User: How does a small helical binder grip a site made mostly of strands and loops, where greasy side chains lie among polar and charged ones? The target is the DUF4352 domain-containing protein of Streptococcus cristatus.

Target sequence: MKKFLFFSGIVLASFLLASCKDSYSEKSETTIEIRNSSHDKKQSTPSKIGDSYIFTENDITARSHGGVGLKATINSAEIKEIKNVNQEVVKAVVFQWTAENTTDHYIDLVGFTIIDGAGNPARSTFSEGISTFPVDGIGPGMKVNITEVYQVENDSKPYTIMYEDHSWTVE

Starting binder: MKLYKYTVEEVKALNDEGIEELLEYVRENKEELKEALKAGEVDSDDDVFGIISKLADTNETINKIYHKLQHIIFSKN

The two are predicted to dock like this:
């Protein structure tokens, strides 16, 4: 009946979000590299497994989804065979992460973008007994451990695990 | 089984209200959807869920919607 705008933060601006993640029309990348000594932060440096990242107002995608103040840590990641939603045995990236809501308000969680070592995007899936995503989000101050599963076509490394504006590299 | 009859264009044009309606439909019908997915019986030609599943391969925003839908369908109960 009436709308809950809980997914209003799911900005379905099918605006080439993936393509514009390069933000390249403004890029004089070479020039920007020359100015690195001035502490211009044009892009976030990828984290490694075990590192935490706190999304800020400068993370435009996270901000548009109400994710500012989320602290994300990718604790582990591995490729293994799992049983997907169709009960088929497939290869998947299985990773464990911690989501901590450091704010005084509710944060709704979103899915990841995962790119395998061959440059192909992984497909979201679910595996019974493995997947533990909190579909209703996380309340103020909550810290939740989550296991996620993304189906891949190959086991080529390195993988990029991306949440909103930030990524972790799995070597 | 049939969920909704949608075209690819209608799925791409879903706004916040349409997405909320879809999520409510999925919550209300999760057991039937779970069984259809396990049986491989979702039609990707005109089922909204099948179309979303297909588009998720190349559309990051739709992939994230698909992620939420699957977890609603398969989580706890």
């Amino acid at each position: 009946m009436k709308k809950f705008l809980f997914f209003s933060g799911i900005v379905l601006a099918s605006f080439l979000l993936a393509s514009c993640k390069d933000s390249y029309s403004e890029k004089s990348e070479t020039t920007i590299e020359i100015r690195n000594s001035s502490h211009d932060k044009k892009q976030s440096t990828p984290s490694k497994i075990g590192d935490s990242y706190i999304f800020t107002e400068n993370d435009i995608t996270a901000r548009s989804h109400g994710g500012v103040g989320l602290k994300a840590t990718i604790n582990s990641a591995e490729i293994k065979e799992i049983k997907n939603v169709n009960q088929e045995v497939v290869k998947a990236v299985v990773f464990q992460w911690t989501a901590e809501n450091t704010t005084d308000h509710y944060i709704d969680l979103v899915g990841f973008t995962i790119i395998d070592g061959a440059g192909n995007p992984a497909r979201s899936t679910f595996s019974e007994g493995i997947s533990t995503f909190p579909v209703d989000g996380i309340g103020p101050g909550m810290k939740v451990n989550i296991t996620e599963v993304y189906q891949v076509e190959n086991d080529s490394k390195p993988y990029t695990i991306m949440y909103e504006d930030h990524s972790w590299t799995v070597e | 089984m049939k969920l909704y009859k949608y075209t690819v264009e209608e799925v791409k044009a879903l706004n916040d209200e349409g997405i909320e309606e879809l999520l409510e439909y999925v919550r209300e019908n999760k057991e039937e959807l779970k069984e259809a997915l396990k049986a491989g019986e979702v039609d990707s030609d005109d089922d909204v869920f099948g179309i979303i599943s297909k588009l998720a391969d190349t559309n990051e925003t739709i992939n994230k919607i698909y992620h939420k839908l699957q977890h609603i369908i398969f989580s706890k109960n």

Advisor: It has to cover the greasy patches while finding partners for the polar groups it buries. Every structure and outcome here is predicted by a model, not measured. At the start, the binder's fourth helix makes most of the contacts, helped by the second and third. Each step alters the best design so far and is compared with it.

User: Does K38F strengthen the binder's hold on the target?

Advisor: No, predicted binding gets weaker. Binder K38, in helix 2, rests against target Q87 and forms a salt bridge with E128. Phenylalanine cannot pair with that acid, which may be why the variant has no reliable placement.

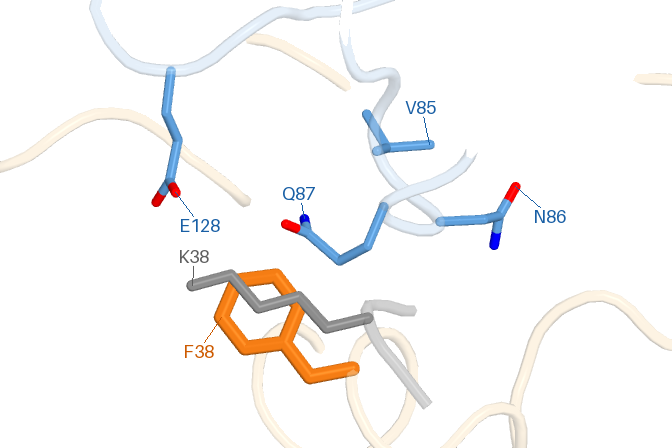
K38F on the earlier pose near target Q87 and E128, with the old side chain gray, the new one orange and target residues blue. The close-ups each come from a single predicted structure, whose polar contacts are dashed; a bond that most other predictions lack is treated as absent in the text.

User: Is binding better or worse with Y66A and Q70D?

Advisor: Much worse, most likely. In helix 4, Y66 grazes target R123 and S124, while Q70 hydrogen-bonds to S124 and lies against T125. Removing a ring and adding a charge leaves the pose uncertain, and either could be responsible.

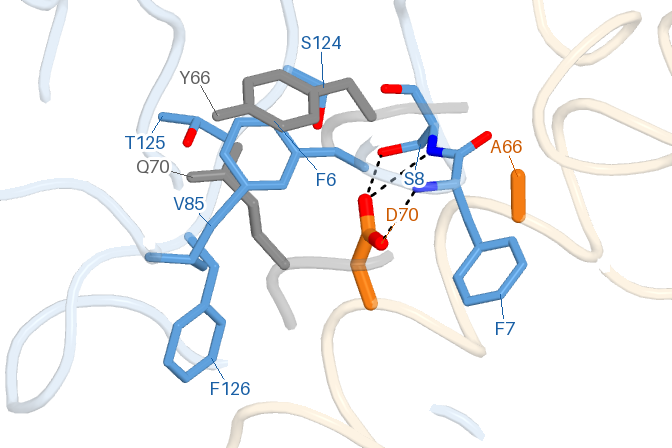
Y66A and Q70D near target S124, T125 and F126.

User: Suppose I say K38R with I72L impairs recognition. True?

Advisor: True, in the prediction. Arginine keeps the bridge to target E128 but loses Q87, and leucine in helix 4 still covers target V135. The binder shifts, taking its E60 away from target T113 and close to E164, where like charges may repel.

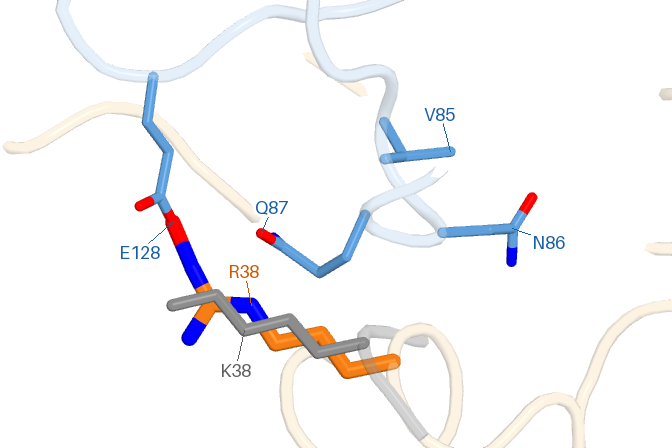
K38R near target Q87 and E128.

User: Do K68R and Q70R strengthen binding?

Advisor: No, it is predicted to be far weaker. Binder K68 pairs with target D108, and Q70 with S124. Arginine preserves the first charge but adds bulk at both helix 4 positions, and no dependable pose emerges to show which matters.

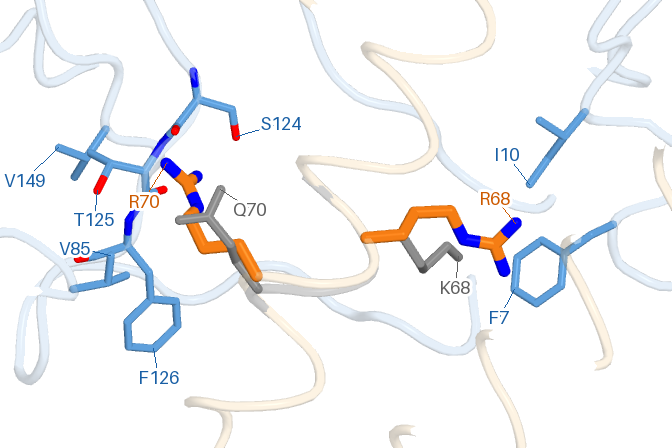
K68R and Q70R on the earlier pose, with target S124, T125 and F126.

User: Better or worse with S53L and Q70N?

Advisor: Worse, most likely. Position 53, in helix 3, only brushes target R123 either way. As the pose shifts, the shorter N70 keeps the hydrogen bond to target S124's backbone but loses its side chain and T125. Reduced reach may contribute.

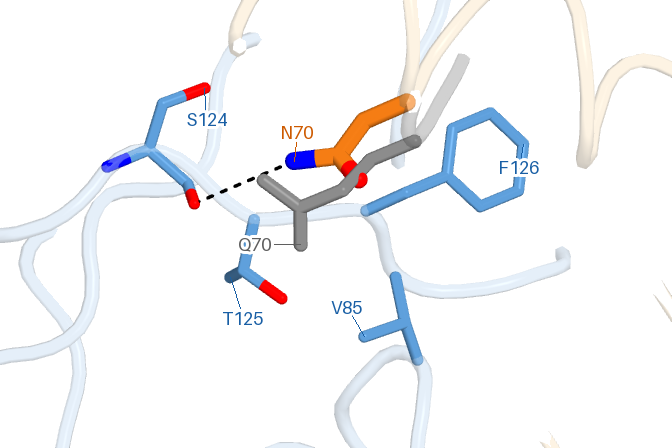
Q70N near target S124 and T125.

User: E20L would impair recognition. True?

Advisor: True, as modelled. Binder E20, in helix 2, has no lasting target contact, yet with leucine the placement becomes unclear. The contacts don't explain this.

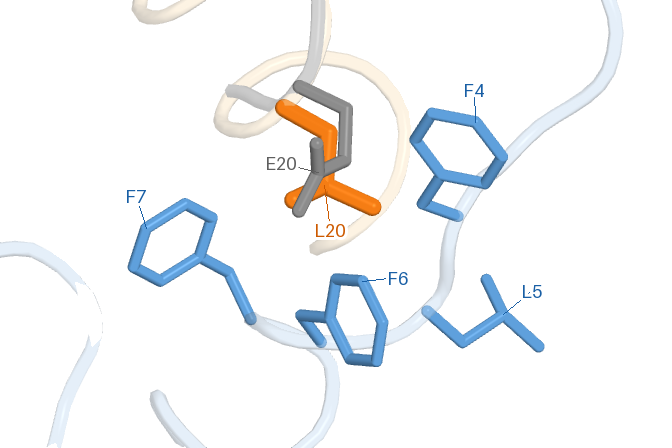
E20L on the earlier pose, near target F4, L5, F6 and F7.

User: Does L37E strengthen binding?

Advisor: No, computed binding weakens and the pose is unresolved. Binder L37 hydrogen-bonds to target N86 through its backbone, which glutamate could also do. Perhaps a charge sits poorly here or disturbs the packing of helix 2.

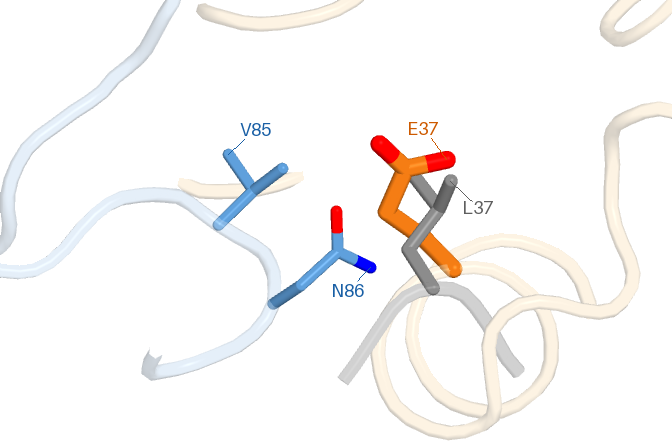
L37E near target V85 and N86.

User: Which way does binding go with E20I and K64Q?

Advisor: Down, most likely. Position 20 still holds nothing. Binder K64, in helix 4, lies on target G111 and pairs with E164, whereas neutral glutamine just skims V110 and G111 in a shifted pose. The lost salt bridge is a plausible cost, though the swaps come together.

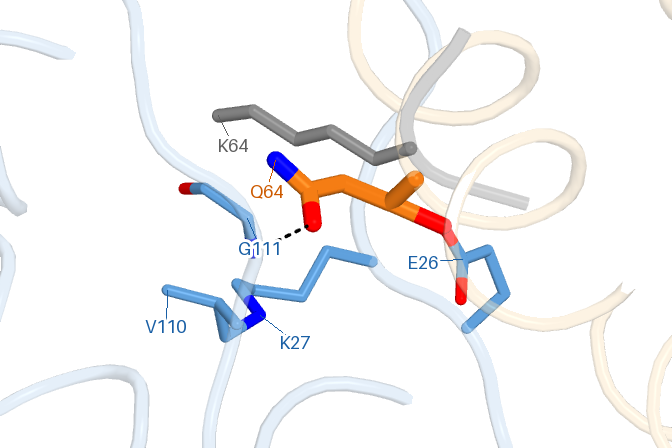
K64Q near target V110 and G111, with the old binder laid onto the new pose.

User: Is it true that K54A impairs recognition?

Advisor: Yes, by the prediction. Neither residue at this helix 3 position holds the target, but the binder moves and its K38 leaves target Q87. The effect seems indirect.

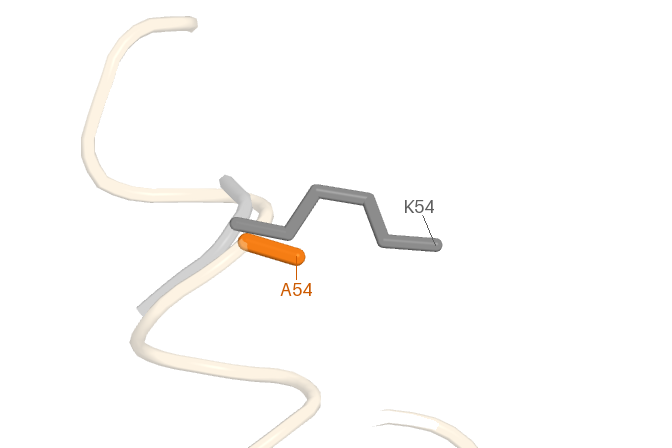
K54A, with the old binder laid onto the new pose and no target residue close enough to draw.

User: Does H71Q strengthen binding?

Advisor: Yes, predicted binding strengthens, making this the best design so far. Glutamine in helix 4 sits against target F126 and F133, as histidine does. The pose adjusts, and binder F74 gains contact with target E128. A flexible side chain may let the helix settle more closely than a rigid ring allows.

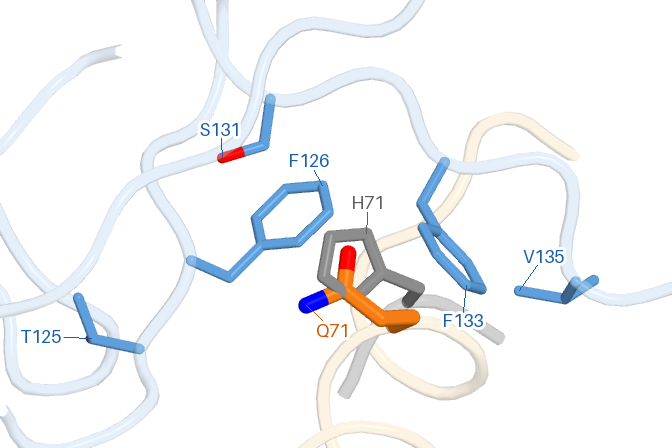
H71Q near target F126, F133 and V135.

User: With Q71 in place, is N59Q better or worse?

Advisor: Much worse, most likely, with no trustworthy pose. Binder N59 has no regular partner on the target but lies in the loop just before helix 4. Asparagine often caps the start of a helix, so the cost could be structural.

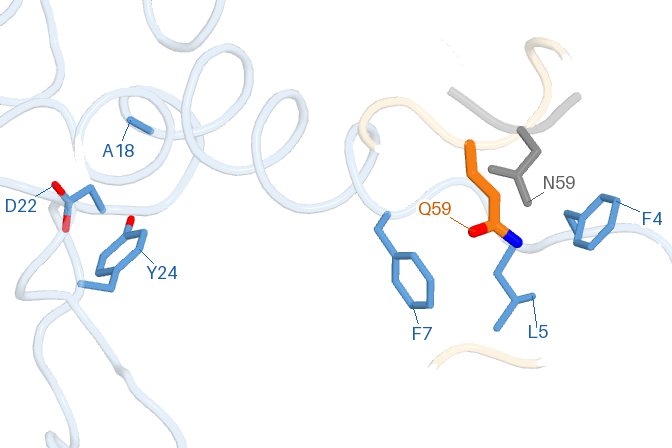
N59Q near target F4, L5, F7 and Y24.

User: E60K would impair recognition. True?

Advisor: True, and severely, in the model. Binder E60, at the start of helix 4, hydrogen-bonds to target T113 and rests against it. Lysine hardly reaches T113, and the pose shifts. A positive charge may also suit the beginning of a helix poorly.

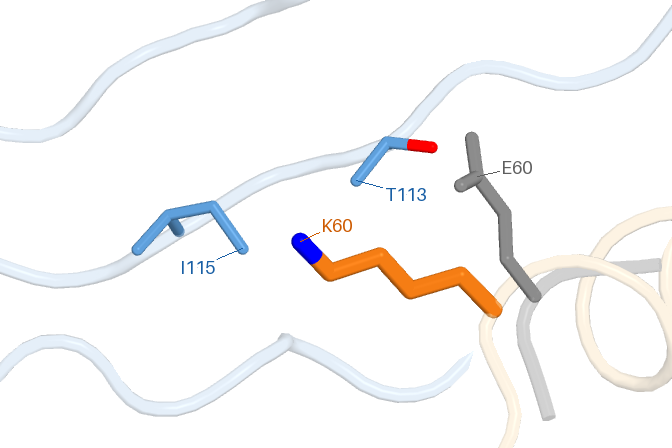
E60K near target T113 and I115.

User: Do E60P and Q70S strengthen binding?

Advisor: Yes, binding is predicted to strengthen, and both are carried forward. The binder adopts a different pose. P60 gives up target T113, nestles against V110 and makes a backbone-to-backbone hydrogen bond with G111. S70 trades target S124 and T125 for F126. Proline suits a helix's first turn and a small serine may allow the new fit, but neither can be credited alone.

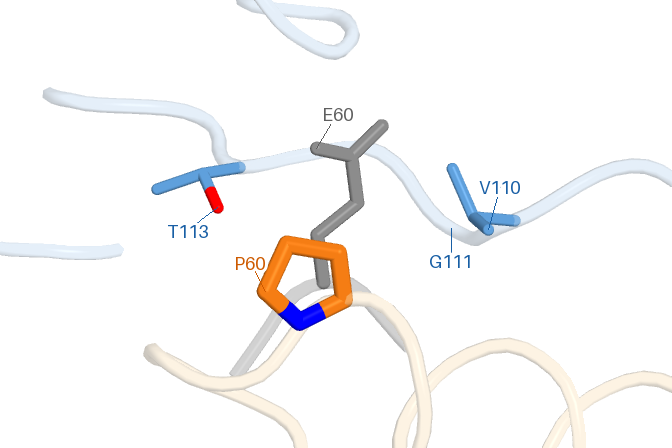
E60P near target V110, G111 and T113, with the old binder laid onto the new pose.

User: Is H67K better or worse?

Advisor: Most likely neither, so H67 stays. In helix 4, it lies against target F133, E148 and Y150. Lysine keeps both rings, forms a salt bridge with E148 and hydrogen-bonds to S124 and the backbones of T125 and V149. The cost of stripping water from its charge may cancel those gains.

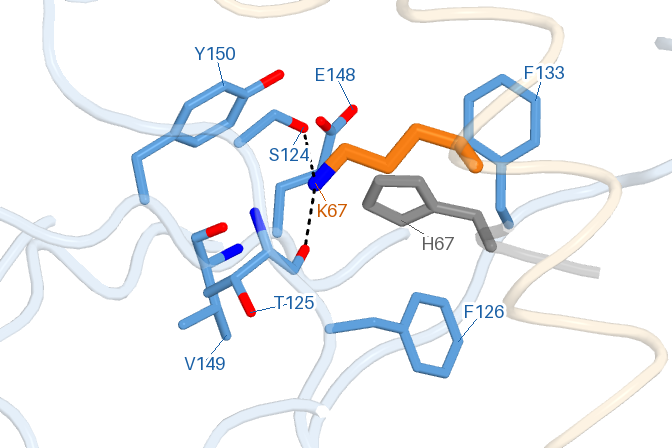
H67K among target S124, F133, E148 and Y150.

User: N15Q with F74I would impair recognition. True?

Advisor: True, greatly so, as computed. Binder loop position 15 stays off the target. Near the end of helix 4, F74 spans target V85, F126 and E128, while the smaller isoleucine misses E128. The shifted binder gains contacts with target V85 and R123 but loses Q87. The ring may matter, though N15Q could share the blame.

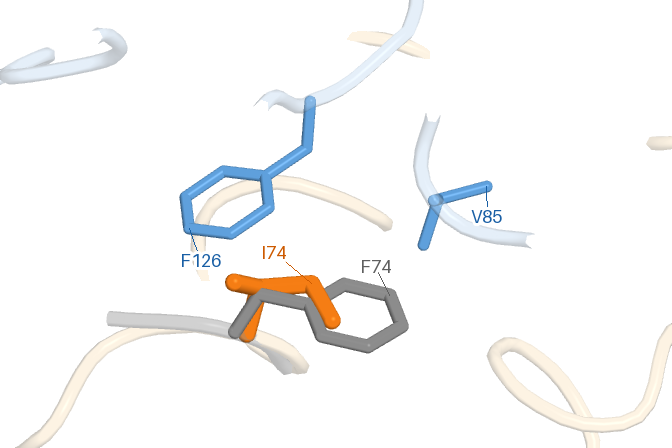
F74I near target V85 and F126, with the old binder laid onto the new pose.

User: Do I19A and K38N strengthen binding?

Advisor: No, predicted binding is far weaker, and the model cannot place the binder with confidence. In helix 2, K38 leans on target Q87, which asparagine may be too short to reach. I19 makes no sustained target contact, but trimming it could loosen the binder's core.

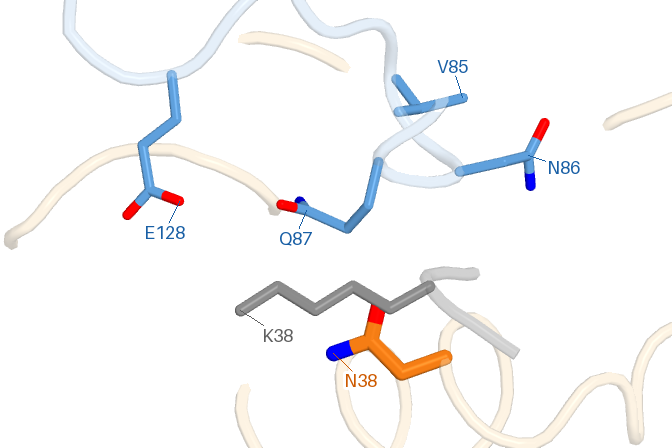
K38N on the earlier pose, near target N86, Q87 and E128.

User: Better or worse with L14T?

Advisor: Much worse, most likely. Neither residue grips the target from this loop, yet the pose moves. Binder K34 loses its salt bridge to target E128, and P60 loses V110 and G111, despite new contacts from H67 and Q71. Leucine may help brace the fold.

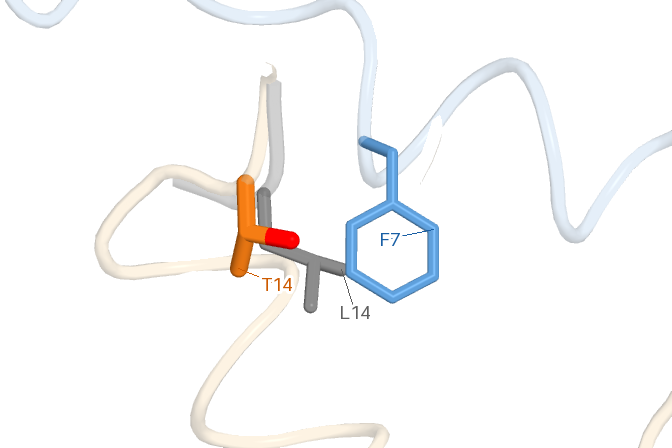
L14T near target F7, with the old binder laid onto the new pose.

User: Which design comes out best overall?

Advisor: The one carrying E60P, Q70S and H71Q. Its interface is modelled with confidence, and it is predicted to bind far better than the start.

Final binder: MKLYKYTVEEVKALNDEGIEELLEYVRENKEELKEALKAGEVDSDDDVFGIISKLADTNPTINKIYHKLSQIIFSKN

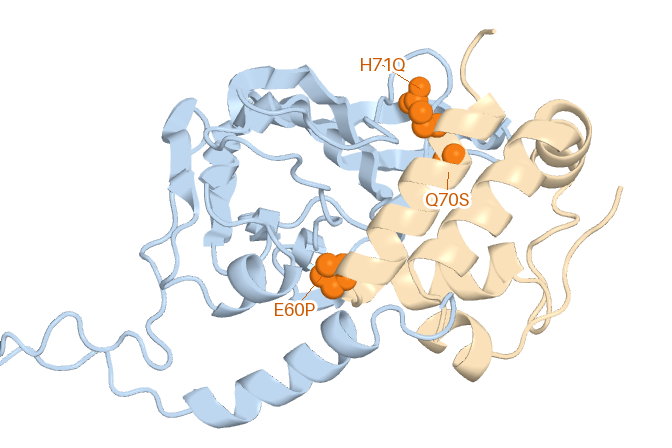
The final complex, with the target pale blue, the binder pale orange and the changed side chains as orange spheres.

User: So what does this target want from a binder?

Advisor: The predictions favor a helix laid across target F126, F133, V135 and Y150. Binder H67, Q71, I72 and F74 cover that patch, with histidine or lysine at 67, a flexible amide at 71, a greasy side chain at 72 and probably a ring at 74. Proline at 60, against target V110, is favored together with a small serine at 70.

Around that patch, binder N63 hydrogen-bonds to target S124 and Y150, and K38 rests on Q87. Complementary charges complete the interface: binder K64 and K68 with target D108, K34 with E128, and D57 with R123.

The predictions disfavor lysine at binder position 60, glutamate at 37 and the replacements tried at 38. Aspartate, arginine and asparagine at 70 also fare poorly, though each comes with a second swap. Finally, they favor keeping binder L14, E20, K54 and N59, since changing even these residues, which have no steady hold on the target, weakens predicted binding.